Mutations in a minibinder against a Flavobacteriaceae sorting domain

The starting design is an 88-residue helical minibinder that lies against the strands and loops of its target, a secretion system C-terminal sorting domain-containing protein from Flavobacteriaceae.

Target sequence: MIFSGTLGTNTQSESQFAVYPNPASKGYVNITSKVAGAKNVSIFDVLGKQVVKTTLIGDRLDISKLNSGVYIVKIEQGKTSTTKKLVVK

Starting design: MHDDWYDDLVDVLDDLDDDDDFDDDFDFLKEFFKKVLKKIKSIIDSGGKISEEERKKIDEIIKKQKNFLGRFGVPDDDLNEIYDEVFS

The two are predicted to dock like this:
């Protein structure tokens, strides 16, 4: 049953990273982190082909070469990793 | 087959409810895989006639998607469980 701790308090997942705008229509996205420093960013198409791999020092990532579609973005920083959907228009 | 399935895979991923916070490493990717399999099953169930060649292409798509998600670290046991759930 449910007895792992505090009742009535929902421990929310807290995103370390944000990707915006999403959908992206201007040939770039911003990828931000609550933790300062470089981020390792990979973007994959729906077939699993890696279309971007970069170490991002600032926040802005050029995606002007990506066709419109839907992509999977992996963001890594230190021991933290997340996977996000990205829509490109 | 690539052209047909590419658009289908784009539709699947586009429909996926993307809460910003898949902090469980693999919930988003597992849901993507499950929806891909459900789309394939729907086509099989509604098609009536699937050639041997089309079946081989479907099997290859499933294998490639498993390998892709495995590269993210999703355990094979989890992917097999999802496969069995859909094609039971």
């Amino acid at each position: 049953m449910i007895f792992s701790g505090t009742l009535g308090t929902n421990t929310q997942s807290e995103s370390q990273f944000a990707v915006y705008p999403n959908p992206a229509s201007k040939g770039y996205v911003n990828i931000t982190s609550k933790v300062a420093g470089a981020k390792n960013v990979s973007i994959f198409d729906v077939l699993g082909k890696q279309v971007v791999k970069t170490t991002l020092i600032g926040d802005r990532l050029d995606i002007s070469k990506l066709n419109s579609g839907v992509y999977i973005v992996k963001i890594e920083q230190g021991k933290t990793s997340t996977t996000k959907k990205l829509v490109v228009k | 087959m690539h052209d047909d399935w590419y658009d289908d895979l784009v539709d699947v991923l586009d429909d996926l409810d993307d809460d910003d916070d898949f902090d469980d490493d693999f919930d988003f990717l597992k849901e993507f895989f499950k929806k891909v399999l459900k789309k394939i099953k729907s086509i099989i169930d509604s098609g009536g006639k699937i050639s041997e060649e089309e079946r081989k292409k479907i099997d290859e798509i499933i294998k490639k998607q498993k390998n892709f998600l495995g590269r993210f670290g999703v355990p094979d046991d989890d992917l097999n469980e999802i496969y069995d759930e859909v094609f039971s």

Helix 1 rests on target V46, L47 and V70, and the acidic loop after it reaches target K84 and K85. Phenylalanines from helices 2 and 3 gather around target F44 and I72. Every structure and binding outcome here is inferred by computation, not observed. Each design mutates the best one so far, called the parent, and residues are the binder's unless marked as the target's.

Design 1. Problem: What happens with L9E and F72M? Solution: The design comes out behind in the prediction, with no reliable pose. In the parent, L9 touches target V46 and F72 covers target F44, I72 and K74. A charge beside valine may be costly, but the two mutations cannot be separated.

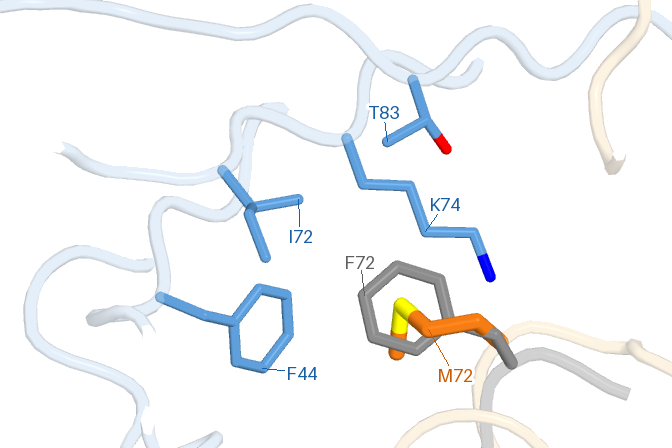
F72M near target F44, I72, K74 and T83, with the old side chain gray, the new one orange and target residues blue. Each close-up shows one of several predicted models, with close polar atoms joined by dashes; the text follows the consensus of the predictions, so the two can differ.

Design 2. Problem: How do L13I and D21V fare? Solution: They are inferior by the score, and the placement is uncertain. L13 in helix 1 spans target V46, V70, Y71, I72 and K85, while loop residue D21 hydrogen-bonds to target S15. Isoleucine branches nearer the backbone and may fit poorly; valine cannot make aspartate's bond.

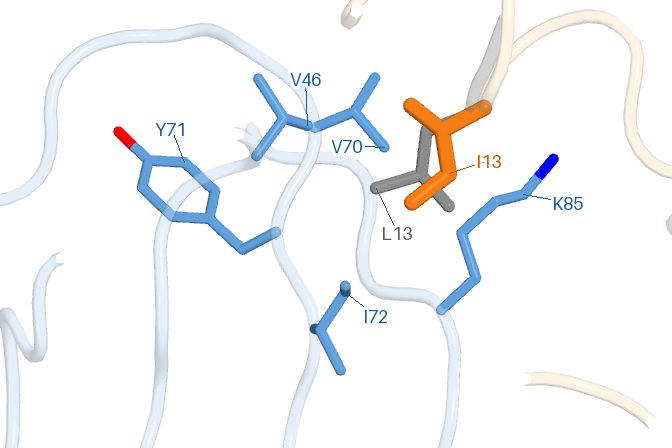
L13I beside target V46, V70, Y71, I72 and K85.

Design 3. Problem: What follows from D20E, D23L, F28E and F72W together? Solution: The prediction puts them far behind, without a dependable pose. The mutations disturb D20's salt bridge to target K84, F28's packing on target T83 and K85, and the F72 site; D23 only grazes the target. Lost nonpolar surface or tryptophan's bulk could be responsible.

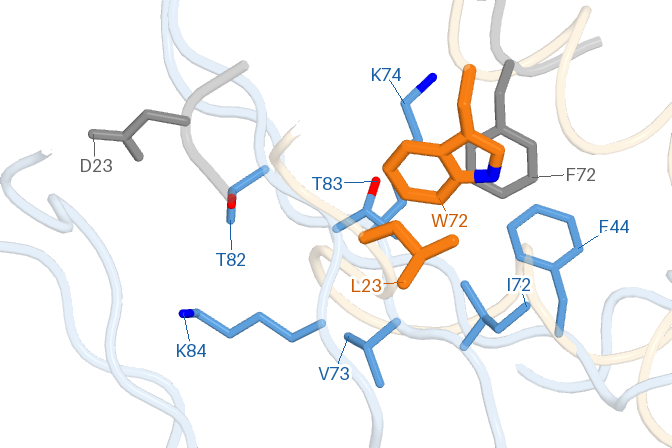
F72W and D23L, overlaid on the parent's pose, with target F44, I72, K74 and T83.

Design 4. Problem: Where do V10E, D23P and K34R lead? Solution: This design comes out ahead in the prediction and becomes the parent. E10 keeps valine's contacts with target V46 and V70, reaches target G69, and hydrogen-bonds to the target V70 backbone, a plausible benefit of a longer, polar side chain. P23 and R34 make little or no contact. Elsewhere, D25 gains a bond to the target T83 backbone and D20 loses its salt bridge.

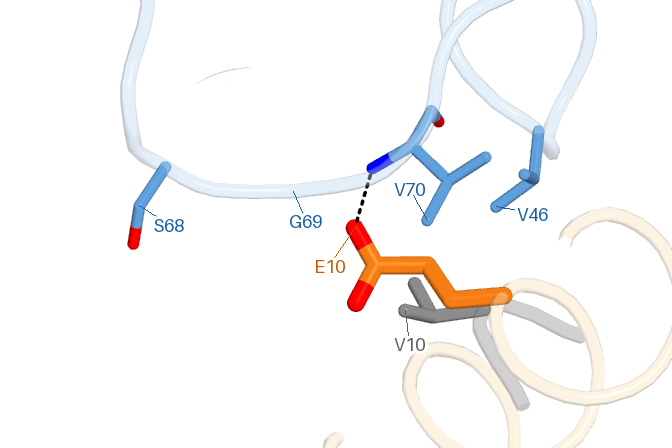
V10E with target V46, S68, G69 and V70.

Design 5. Problem: What about Y6K in helix 1 and F68M in helix 3? Solution: The pair is superior by the score and is kept. K6 retains only target L47 from tyrosine's wider footprint, while M68 covers target F44, G48 and I72 as phenylalanine does. Flexible methionine may let its neighbours settle: F32 now reaches target V46, and R71 engages target F44 and K74.

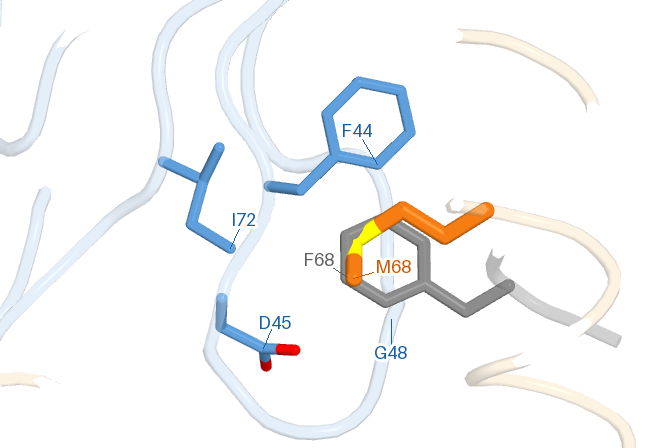
F68M among target F44, D45, G48 and I72.

Design 6. Problem: Do D20G and F72M change the picture? Solution: The prediction is about level, so the parent stays. Neither D20 nor G20 holds a steady contact. M72 keeps target F44 and I72 but gives up target K74 and T83, and R71 loses its hold too. Methionine appears tolerable here, which casts suspicion on L9E in design 1.

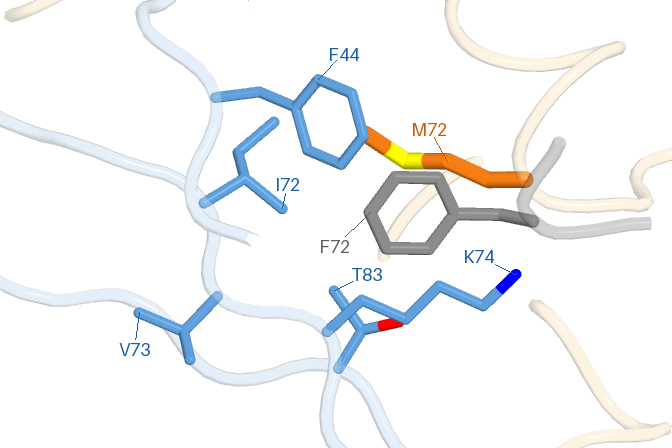
F72M facing target F44, I72, K74 and T83.

Design 7. Problem: What comes of K6L, D20E, L29V and F72D? Solution: By the score this design is far inferior, and no trustworthy pose emerges. In the parent, K6 touches target L47, while D20 and L29 contribute little contact. The likeliest cost is replacing F72 with a short, charged side chain against nonpolar target F44 and I72.

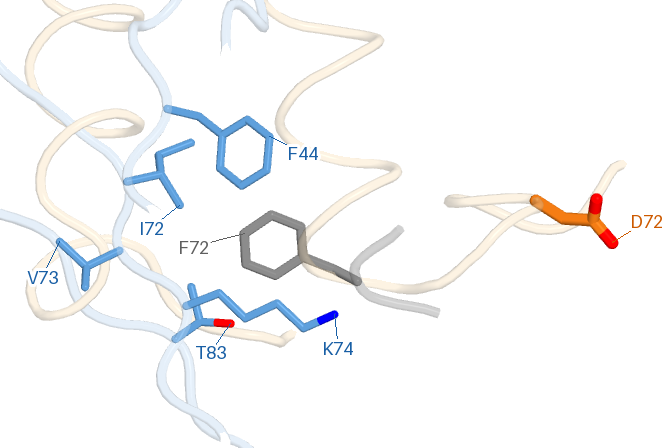
F72D, overlaid on the parent's pose, near target F44, I72, K74 and T83.

Design 8. Problem: How does the binder take L16S and R71M? Solution: It falls behind in the prediction. At the end of helix 1, S16 loses L16's backbone hydrogen bond to target K85; M71 still touches target F44 but drops the backbone bond to target K74. L13 also leaves target Y71, I72 and K85, so a loosened helix 1 may outweigh gains elsewhere, including a D21 salt bridge to target K84.

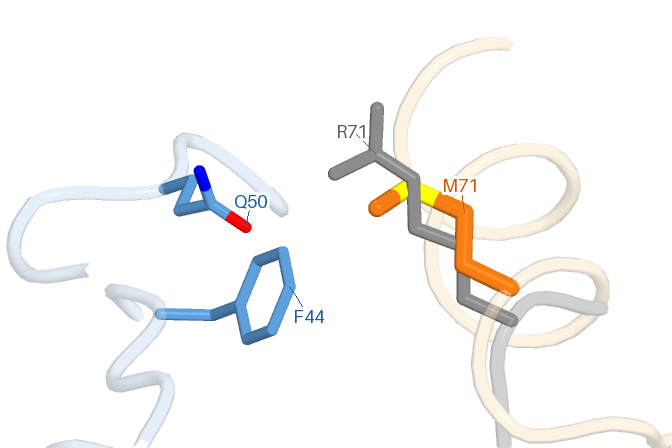
R71M beside target F44 and Q50.

Design 9. Problem: What is the effect of E10H, L16R and Q65G? Solution: The result is far behind in the prediction, with its position unresolved. Glycine removes the Q65 side chain that hydrogen-bonds to the target V46 backbone, and may weaken helix 3. Histidine may also fit poorly by target V70, and arginine brings positive charge near target K85.

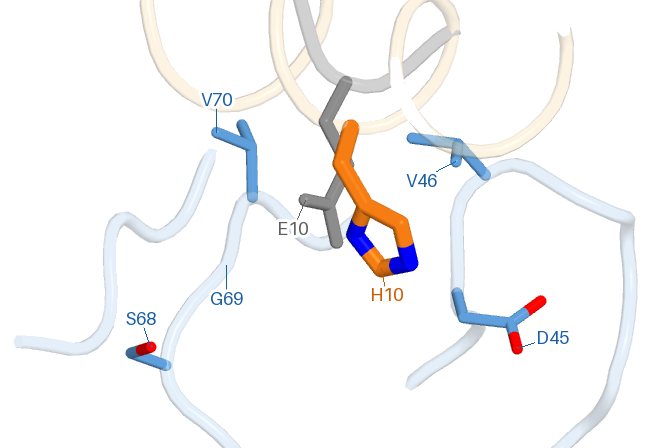
E10H, overlaid on the parent's pose, with target V46, G69 and V70.

Design 10. Problem: How do F22E, K63E, K64A and Q65N compare with the parent? Solution: They are superior by the score, and all carry forward. The shorter N65 keeps the bond to the target V46 backbone, and I61 gains target L47. A64, like K64, only brushes target L47 and G48, while positions 22 and 63 lack steady contacts. Smaller side chains may let helix 3 sit closer to this target loop.

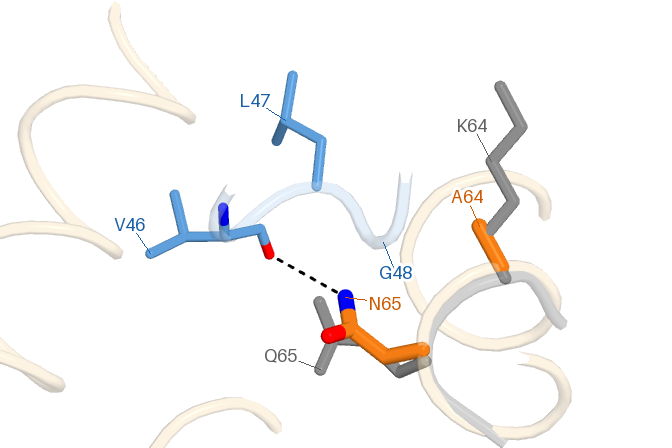
Q65N and K64A next to target V46, L47 and G48.

Design 11. Problem: What do D18P, D20G, K56R and F72S bring? Solution: The design lands far behind in the prediction. Small, polar S72 abandons target F44 and I72, and P18 loses aspartate's hydrogen bond to the target K85 backbone. G20 forfeits a salt bridge to target K84, present again in this parent; position 56 stays out of contact. Because design 6 tolerates D20G, F72S and D18P are the stronger suspects.

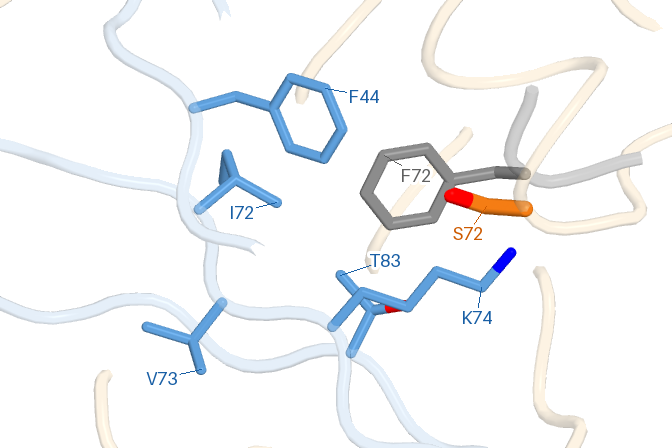
F72S opposite target F44, I72, K74 and T83.

Design 12. Problem: And D24N with F32A? Solution: This pair is far inferior by the score and yields no convincing pose. Loop residue D24 scarcely meets target S81, whereas F32 in helix 2 lies against target V46 and I72. Trimming that ring to a methyl group probably leaves a hole in the nonpolar interface.

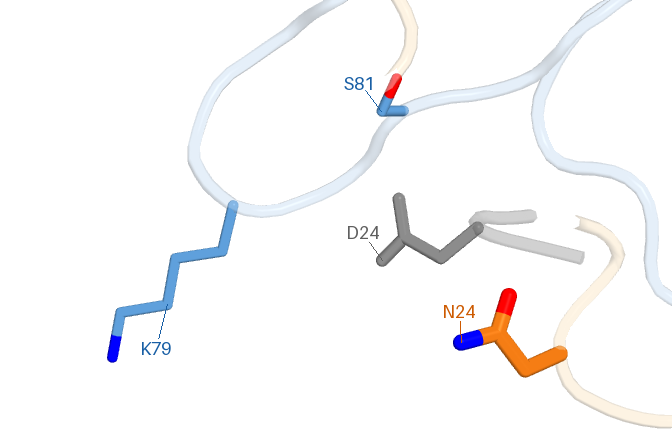
D24N, overlaid on the parent's pose, near target K79 and S81.

Design 13. Problem: What results from D14N and R71G? Solution: The prediction places this design ahead, making it the parent. N14 keeps its contact with target V70 and backbone bond to target K85 but loses the salt bridge. G71 keeps the backbone bond to target K74 but no longer touches target F44. These contacts do not explain the gain.

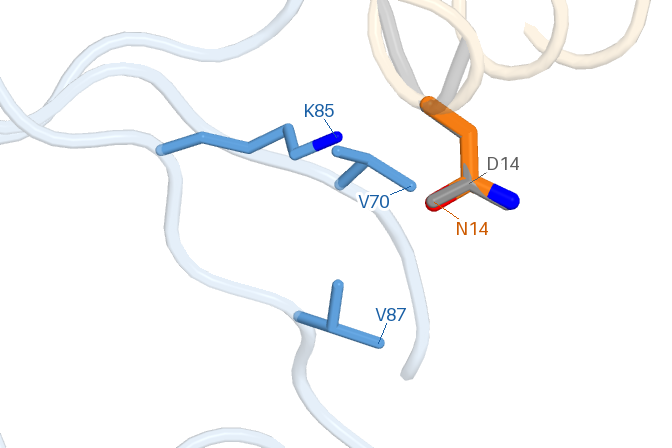
D14N with target V70, K85 and V87.

Design 14. Problem: How do D24L and F72M perform? Solution: They come out ahead in the prediction and are retained. Where D24 has no steady contact, L24 lies along target T83, K84 and K85 and forms a backbone-to-backbone hydrogen bond with target T83. Nearby, D20 pairs with target K85 and D21 bonds to target K84. M72 preserves phenylalanine's contacts, so the newly anchored loop is the likelier source of the gain.

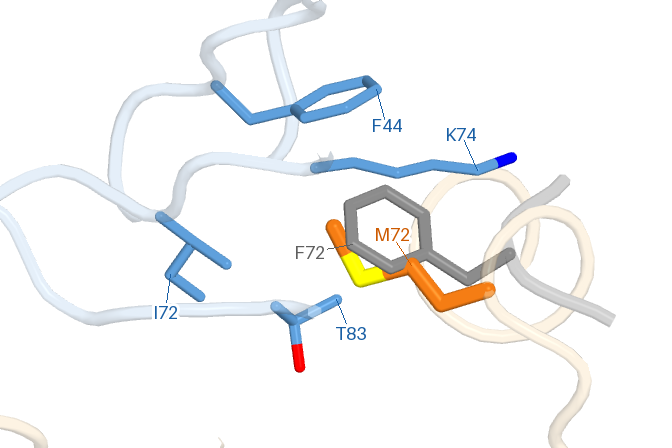
F72M against target F44, I72, K74 and T83.

Design 15. Problem: What happens under W5M, E10Q, D20W and M68I? Solution: The design is far inferior by the score and adopts a different pose. Q10 loses glutamate's hold on target V46, G69 and V70, and M5 loses a faint touch on target L47. I68 moves from target F44, G48 and I72 to target K85, while W20 trades a salt bridge for packing on target N22, K85 and V87. The rearrangement obscures which mutation is responsible.

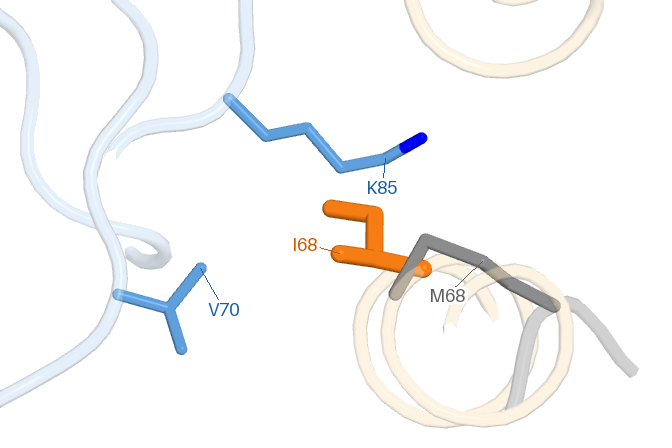
M68I, with the parent overlaid on the new pose, near target V70 and K85.

Design 16. Problem: Where do N14I and M72I leave things? Solution: The score is essentially unchanged, and the parent remains. I14 exchanges a hydrogen bond to target K85 for packing on target V70. The binder's I72 keeps target K74 and T83 but loses target F44 and I72. The effects may cancel, or both may be small.

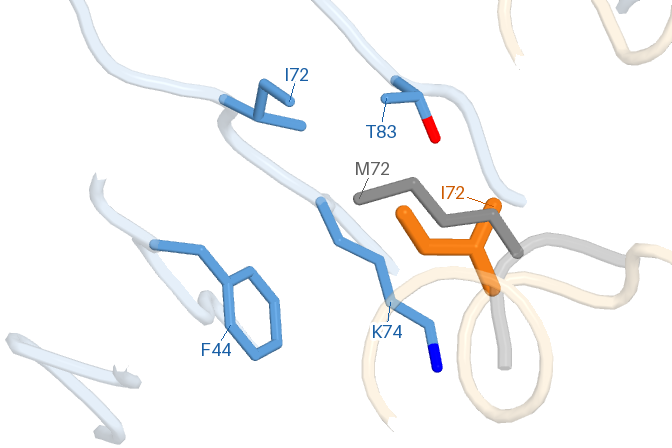
M72I near target F44, I72, K74 and T83.

Design 17. Problem: What do D20G, P23Y and I43H do? Solution: The design comes out ahead in the prediction and replaces the parent. Y23 lies against target E14, as proline does, and position 43 in helix 2 makes no steady contact either way. G20 gives up the salt bridge to target K85, and D21 its bond to target K84. The loop may relax, but the contacts leave the improvement unexplained.

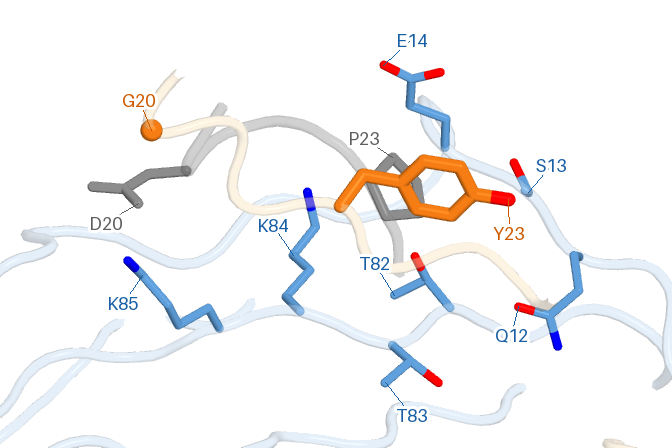
P23Y and D20G with target Q12, E14, T83, K84 and K85.

Design 17 is the best overall, far ahead of the start in the prediction and with a confidently modelled interface. It carries Y6K, V10E, D14N, D20G, F22E, D23Y, D24L, K34R, I43H, K63E, K64A, Q65N, F68M, R71G and F72M.

Final design: MHDDWKDDLEDVLNDLDDDGDEYLDFDFLKEFFRKVLKKIKSHIDSGGKISEEERKKIDEIIEANKNMLGGMGVPDDDLNEIYDEVFS

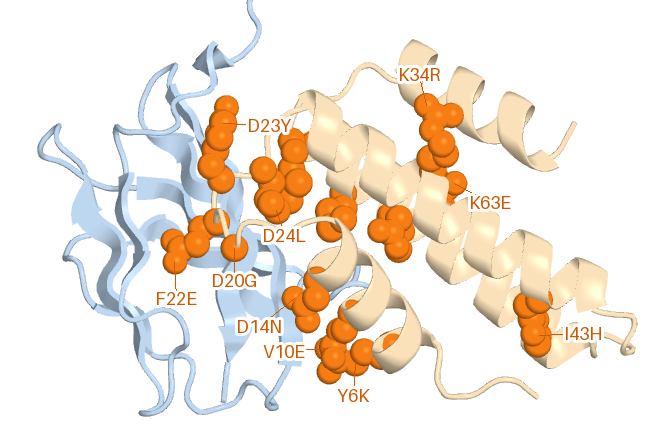
The whole final complex, with the target pale blue, the binder pale orange and side chains that differ from the start as orange spheres.

What does this target want from a binder? The predictions favor nonpolar cover over target F44, V46, V70 and I72, supplied by L9, L13, F32, M68 and a sizeable hydrophobic residue at 72, where phenylalanine, methionine and isoleucine are all tolerated. Around this patch they favor polar side chains that reach the target's backbone: E10 to target V70, and N65 to target V46 and L47. They also favor a loop lying along target T83 to K85, with E22 and L24 pairing backbone to backbone and leucine adding nonpolar contact. Salt bridges from positions 14 and 20 appear dispensable, although D17 forms one with target K85 in the final model.

The predictions disfavor designs that put charge at 9 or 28, isoleucine at 13, alanine at 32, glycine at 65, or aspartate, serine or tryptophan at 72. Each of these arrives with other mutations, so the warnings are inferences about individual positions.